Side-chain changes in a nanobody directed at a YCII-related protein

The target was a YCII-related domain-containing protein from Pseudomonadota: MHSSNWREVMRYFSTFVPDQKTNPLHKPTGAEQEAMGKFVAESIARGEFISGGGFLPLNHGCIVRRTNGKAQVIDGPYVESKELVGGFAMLEYPTREAAIEGAKRFLEVAGDGECVTYAIMSEEECNDAQAAAA

The binder was a nanobody that started from this sequence: QVQLVESGGGLVQAGGSLRLSCAASGRTVSRYSMGWFRQAPGKEREFVAVVDGDESYIDYAHSVKGRFTISRDNAKNTVYLQMNSLKPEDTAVYYCAVAVTLSGGFPFLYWGQGTQVTVSS

Here is the predicted structure of the unmutated complex.
Amino acid sequence: MHSSNWREVMRYFSTFVPDQKTNPLHKPTGAEQEAMGKFVAESIARGEFISGGGFLPLNHGCIVRRTNGKAQVIDGPYVESKELVGGFAMLEYPTREAAIEGAKRFLEVAGDGECVTYAIMSEEECNDAQAAAA
Amino acid sequence: QVQLVESGGGLVQAGGSLRLSCAASGRTVSRYSMGWFRQAPGKEREFVAVVDGDESYIDYAHSVKGRFTISRDNAKNTVYLQMNSLKPEDTAVYYCAVAVTLSGGFPFLYWGQGTQVTVSS
Repeated sequence: MHSSNWREVMRYFSTFVPDQKTNPLHKPTGAEQEAMGKFVAESIARGEFISGGGFLPLNHGCIVRRTNGKAQVIDGPYVESKELVGGFAMLEYPTREAAIEGAKRFLEVAGDGECVTYAIMSEEECNDAQAAAA
Repeated sequence: QVQLVESGGGLVQAGGSLRLSCAASGRTVSRYSMGWFRQAPGKEREFVAVVDGDESYIDYAHSVKGRFTISRDNAKNTVYLQMNSLKPEDTAVYYCAVAVTLSGGFPFLYWGQGTQVTVSS
């Protein structure tokens, strides 16, 4: 594996779910919008933010589970009225440590909650894993 | 919800100038960050310029700094890119983007359809 090292960064997929008690859903203030806007602009300029978006509450989505060869749609009423509003982003960072610092900076702007961040396997890594299994 | 329409592209000689416009509709975008990106054939889309809602943060790709100027006119719900001293390397489809900040999540990017800029040598 001696191809180009143009991929000097790792790609990550991150989700964010606000803490419902300490960061409940609310209409952002002008100051909050400006702070997030600046954070996003900086992230874009550094090449870190590739794409992102928000989730609608789960009752607009679905869960499908396959057990013993049979598919089941998990589509039941939620007893509690929760608005599970969260977001996702596709990100690039040079290291896991930079990704951790990026998430910390995001949370300082977005408020309390949880970011779950996955490192995405590159095509090269996927090809190497298949070759090793052979 | 948000529709972005770019205009102002075309064919221009090296050293020339063009001014791109991106008109937003469906929502007022005055508080959101907006930017310009470009994609040359066979290349990935790359960052060109960004401006935040109150114009307190503006930044450019190194390759265009000093030649390109981003600005916005909130009364017209529009962002502009003034491109001076154009080079053949600037040939690309130019896309406008707006980052809509959603409560509880990461920003959502809306993209325009793009406008072609071709710089001949």

The site comprised a target helix carrying E34, K38, A41, I44 and A45, and nearby strands where glycines lay among F16 and F88. The nanobody's first two binding loops, CDR1 and CDR2, met the helix alongside two framework residues, while CDR3 reached the strands. Numbering is sequential along each chain and follows no antibody convention. All changes were made in the binder. Both the structures and the effect of each change on binding were computed rather than measured.

The first design combined S33R in CDR1 with D52S in CDR2. S33 had hydrogen-bonded to the backbone of target G37, and D52 had only grazed target G37 and K38. Predicted binding was far weaker, and the starting sequence remained the current lead. No reliable pose emerged, but arginine was plausibly too long for a position so near the helix.

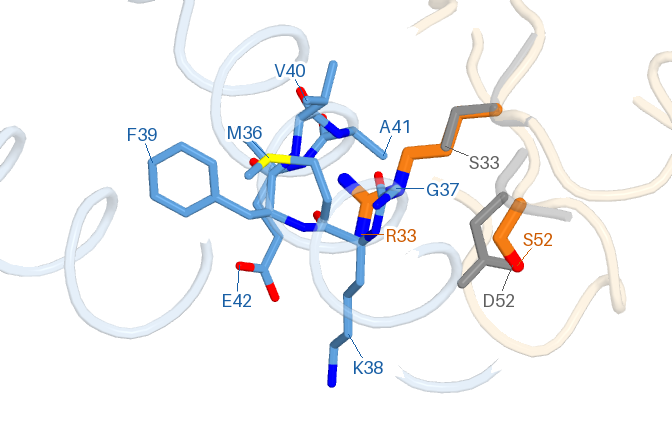
S33R and D52S laid onto the earlier pose near target G37, K38 and A41, with old side chains gray, new ones orange and target residues blue. Dashes in these pictures mark polar contacts in a single prediction; the text goes by what most predictions agree on, which may be fewer bonds.

The second design replaced the same two residues through S33A and D52S. It ranked higher and became the current lead. A33 rested against target A41 and S52 against target K38, while binder R31 and D54 gained contacts with target E34. Since both designs contained D52S, the gap between them arose at position 33, where a small side chain apparently fitted better. The gain over the start could have come from either change.

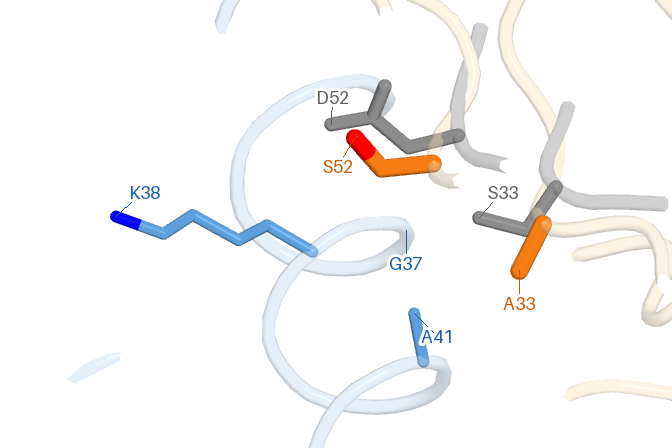
S33A and D52S beside target G37, K38 and A41.

V50F and Y57M came next, both in CDR2. V50 had touched target A41 and I44, and Y57 had lain along target K38, A41, E42 and A45. By the model, this design was much less likely to bind, and it was dropped. Its placement was uncertain. Phenylalanine may have crowded the helix, or methionine may have been a poor substitute for a flat ring.

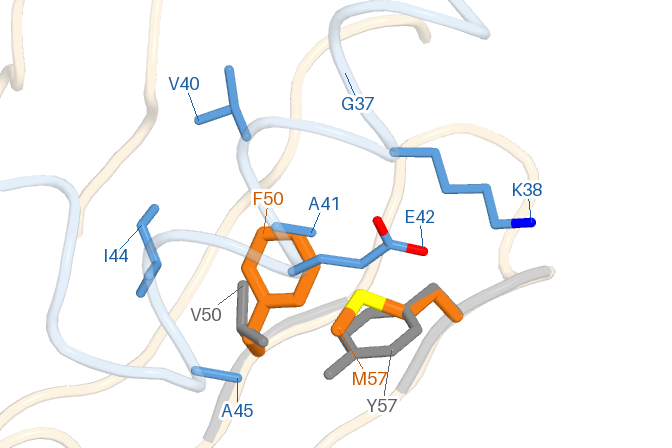
V50F and Y57M laid onto the earlier pose near target K38, A41, I44 and A45.

In CDR3, P107F was paired with F108I. P107 had contacted target V40 and F49 and shared a backbone hydrogen bond with target G53, while F108 had covered target G53 and G54. The pair ranked far below the current lead and yielded no dependable complex. Proline restricts the backbone, so its loss may have disturbed the loop, although its effect was not separated from that of F108I.

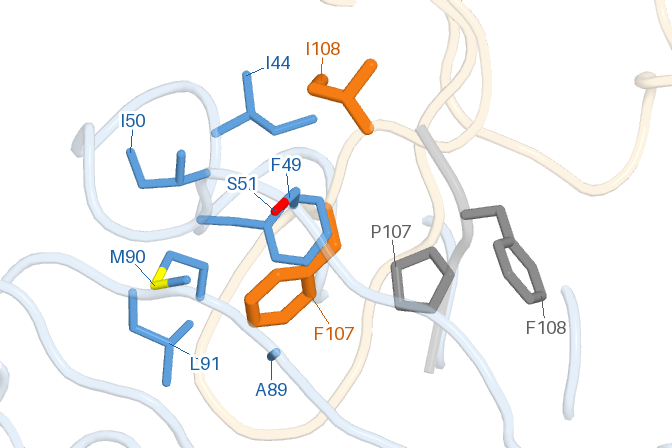
P107F and F108I laid onto the earlier pose near target I44, F49 and S51.

The fifth design carried Y32F, F106Y and L109P. Y32 had brushed target Q33, binder F106 had sat among target residues including F16, F88 and the target's own F106, and L109 had leaned on target F49. Predicted binding was essentially unchanged, and the current lead stayed. F32 made no consistent contact, Y106 kept its aromatic neighbours and hydrogen-bonded to target S14, and P109 met target S51. The changes were either individually tolerated or offset one another.

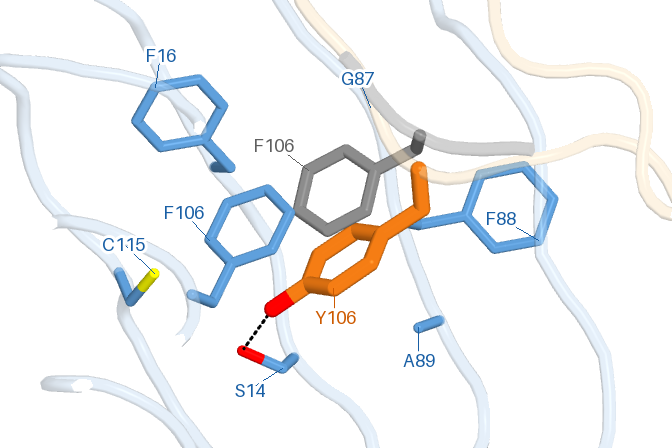
F106Y among target S14, F16, F88 and F106.

V50E and G105L then altered the valine facing target A41 and I44 and a CDR3 glycine in slight contact with target M36 and F106. The design ranked far lower, and the model could not place it with confidence. Burying a carboxylate against a nonpolar patch is usually costly, and leucine may have lacked room in the loop. Either could explain the loss.

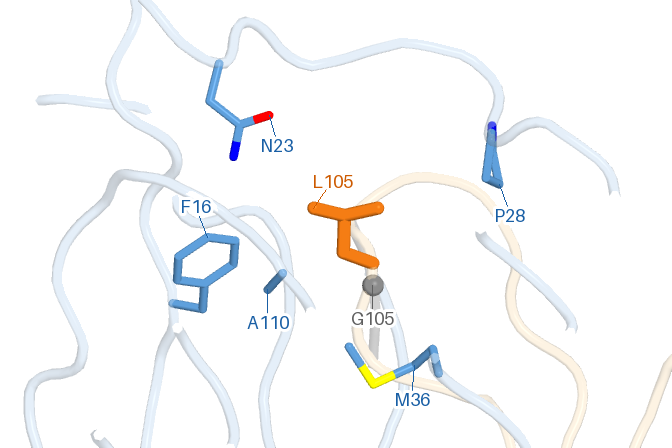
G105L near target F16, P28 and M36.

The seventh design introduced G104S, F106I and F108R. G104 had skimmed target F16, L25 and G86, binder F106 had occupied the target's aromatic patch, and F108 had lain over target G53 and G54. Predicted binding was stronger, and all three changes entered the current lead. S104 touched target L25 and formed a backbone hydrogen bond with target H26. I106 met target F16, G53, G86 and G87, and R108 lay against target G52 and G53. Binder A99 and L102 also gained contacts, with target V40 and G53 respectively, suggesting that the loop as a whole had settled more closely.

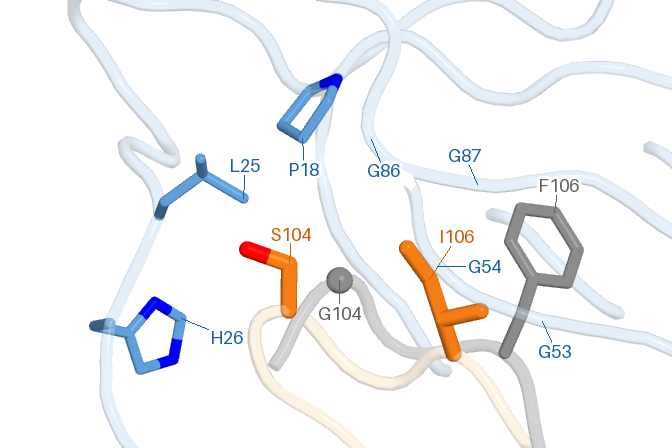
F106I and G104S with target L25, H26, G53, G86 and G87.

G105T and L109V followed, at the glycine near target M36 and the leucine on target F49. This version was much less likely to bind, by the model, and was set aside. T105 reached target F16 and G86 and V109 still met target F49, while binder L102 lost target G53. These contacts did not explain so large a fall. Position 105 may have needed a backbone shape that glycine adopts most easily.

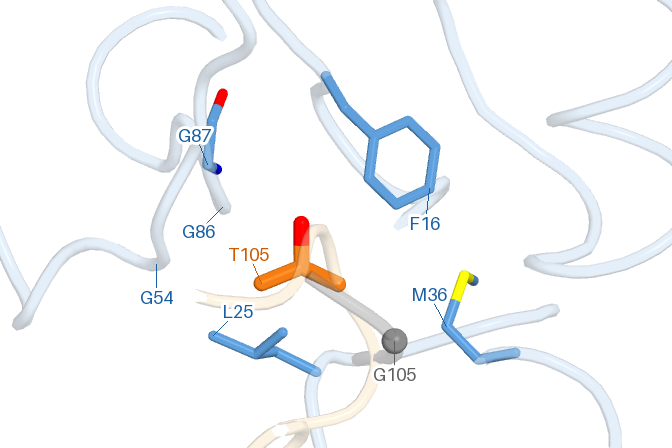
G105T near target F16, M36 and G86.

The ninth design placed V50W, G53K and Y57V in CDR2. V50 had touched target A41, binder G53 had grazed target E34, and Y57 had covered target A41, E42 and A45. Far weaker binding was predicted, with no credible pose. As with V50F and Y57M, added bulk at 50 coincided with loss of the ring at 57, so the two possible causes remained entangled.

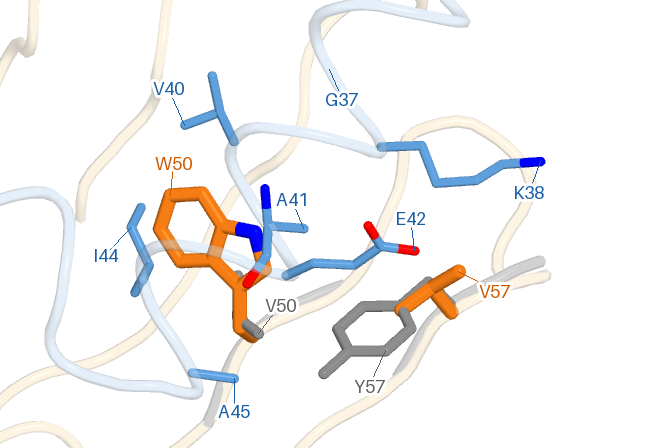
V50W and Y57V laid onto the earlier pose near target A41, E42 and A45.

Y57F and L102F changed that same tyrosine and the CDR3 leucine resting on target G53. The design ranked about level with the current lead, which was retained. F57 spanned target K38, A41, E42 and A45, suggesting that the ring mattered more than its hydroxyl. F102 only brushed target P28, and some contacts disappeared elsewhere, including that of binder F37 with target I44.

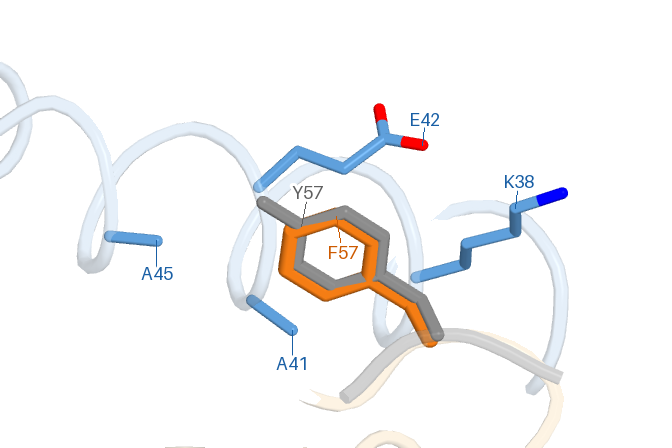
Y57F beside target K38, A41, E42 and A45.

The next design combined G53T, D54Y and L102I. Binder G53 had scarcely reached target E34, whereas D54 had pressed against it with a backbone hydrogen bond, bringing two negative charges together. L102 had touched target G53. The combination ranked lower and was not kept. T53 and Y54 both contacted target E34, and I102 met target G53 and G54. However, the hydrogen bond at 54 was gone, as were the bond from binder Y32 to target Q33 and the contact of binder T101 with target M36. Those losses may have outweighed any relief of repulsion.

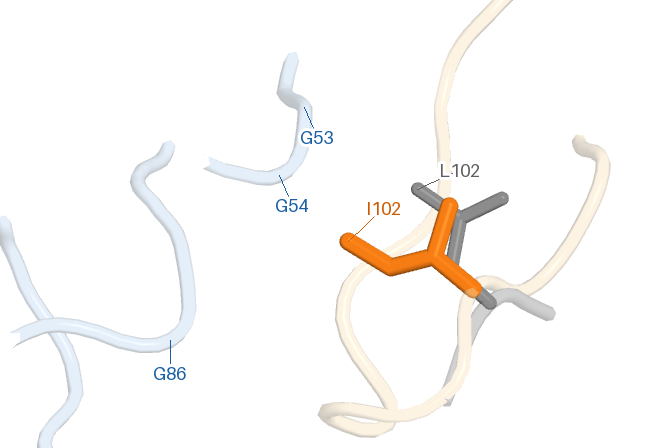
L102I near target G53, G54 and G86.

S56D and L109F replaced a CDR2 serine hydrogen-bonded to target K38 and the leucine on target F49. Predicted binding weakened sharply. Despite its complementary charge, D56 hardly reached target K38, while F109 touched target I44 and F49. Binder A99 lost target V40 and other CDR3 contacts shifted. The lost serine bond or a displaced loop could have been responsible.

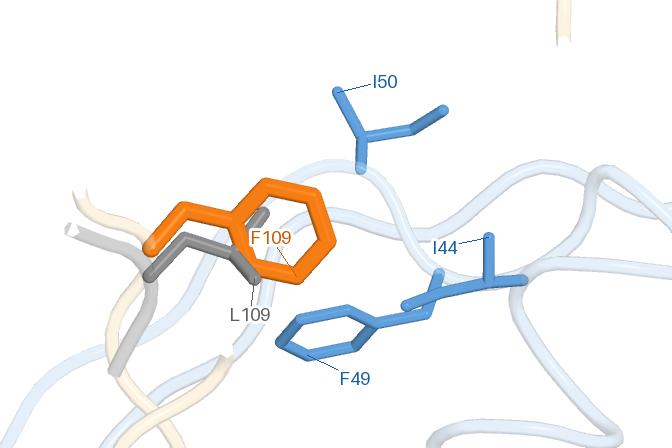
L109F beside target I44, F49 and I50.

In the thirteenth design, S52G and Y57K altered the serine against target K38 and the tyrosine over target A41, E42 and A45. It fell far below the current lead in rank and had no well-defined pose. Lysine might in principle have paired with target E42, but losing the ring, or loosening CDR2 with glycine, probably cost more.

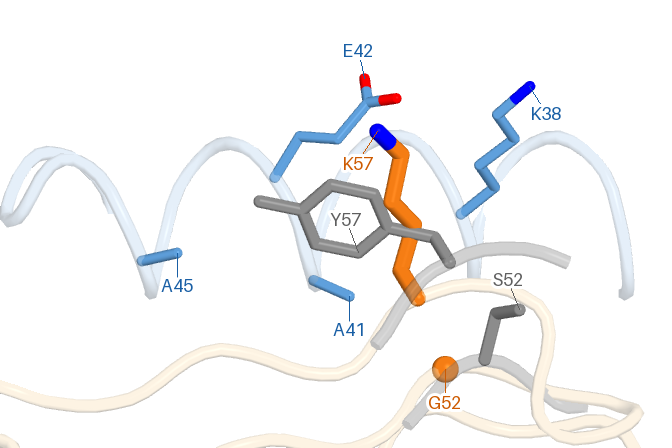
Y57K and S52G with target K38, A41, E42 and A45.

Y57N, T101W and P107V were then made together. Y57 had covered the helix, T101 in CDR3 had touched target P28 and M36, and P107 had met target V40 and F49. The model found binding much less likely, and the current lead stood. N57 contacted only target K38, W101 spread over target Q33, M36 and G37, and V107 kept the proline's partners while adding target M36 and a backbone hydrogen bond to target G53. Binder Y32 and L102 lost their contacts. Reduced coverage of the helix, crowding by tryptophan and a less rigid loop were all plausible causes.

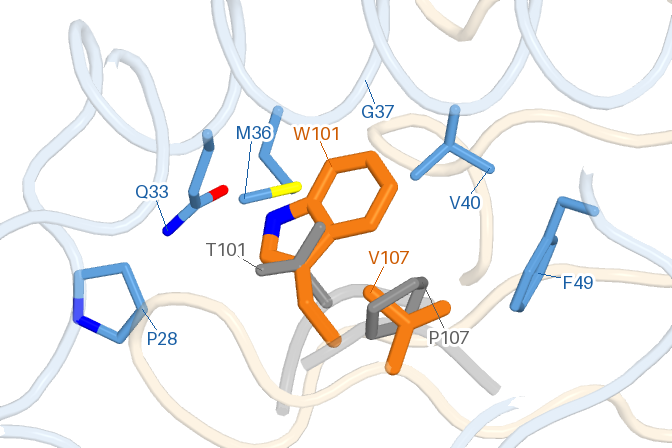
P107V and T101W among target Q33, M36, V40 and F49.

Y32D and D54A changed the CDR1 tyrosine hydrogen-bonded to target Q33 and the aspartate beside target E34. With stronger predicted binding, this design became the current lead. D32 had no persistent target contact, while A54 kept both the packing and the backbone hydrogen bond with target E34. In CDR3, I106 gained target G52 and F106, and S104 lost its bond to target H26. Removing a repulsive charge without adding bulk would fit both this result and the design containing D54Y, although Y32D may also have contributed.

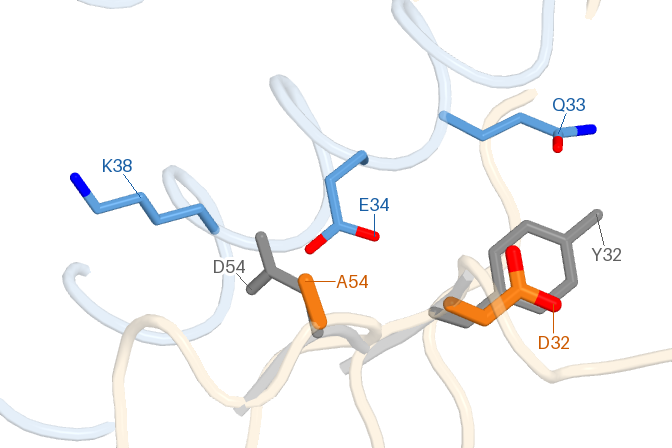
D54A and Y32D near target Q33, E34 and K38.

The best design overall thus carried Y32D, S33A, D52S, D54A, G104S, F106I and F108R. It ranked far above the start and had a confidently predicted interface.

Its sequence was: QVQLVESGGGLVQAGGSLRLSCAASGRTVSRDAMGWFRQAPGKEREFVAVVSGAESYIDYAHSVKGRFTISRDNAKNTVYLQMNSLKPEDTAVYYCAVAVTLSSGIPRLYWGQGTQVTVSS

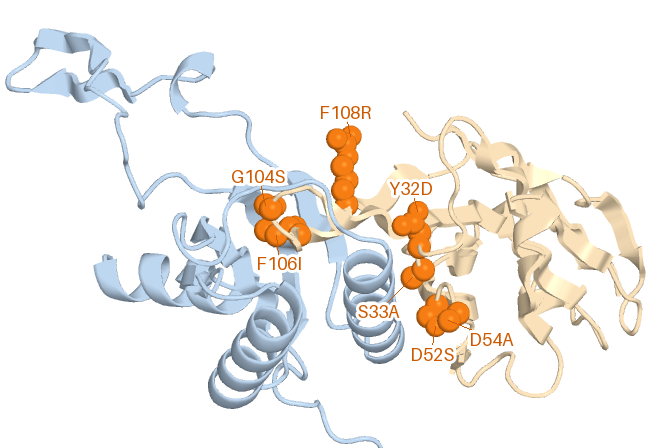
The whole final complex, with the target pale blue, the binder pale orange and side chains that differ from the start as orange spheres.

Along the target helix, the predictions favored small binder residues at 33, 52 and 54, with no negative charge at 54 beside target E34. Binder F37, F47 and V50 supplied nonpolar contacts with target A41, I44 and A45, and either tyrosine or phenylalanine at binder position 57 covered the adjoining surface. In CDR3, the predictions favored a hydrophobic or aromatic residue at 106 against target F16 and its neighbours, flanked by binder G105 and P107, with binder L109 on target F49. They argued against arginine at 33, bulk or charge at 50, a nonaromatic residue at 57, and replacement of binder G105 or P107. Only the warning at 33 rested on an isolated comparison, and the others were inferred from patterns that recurred among combined changes.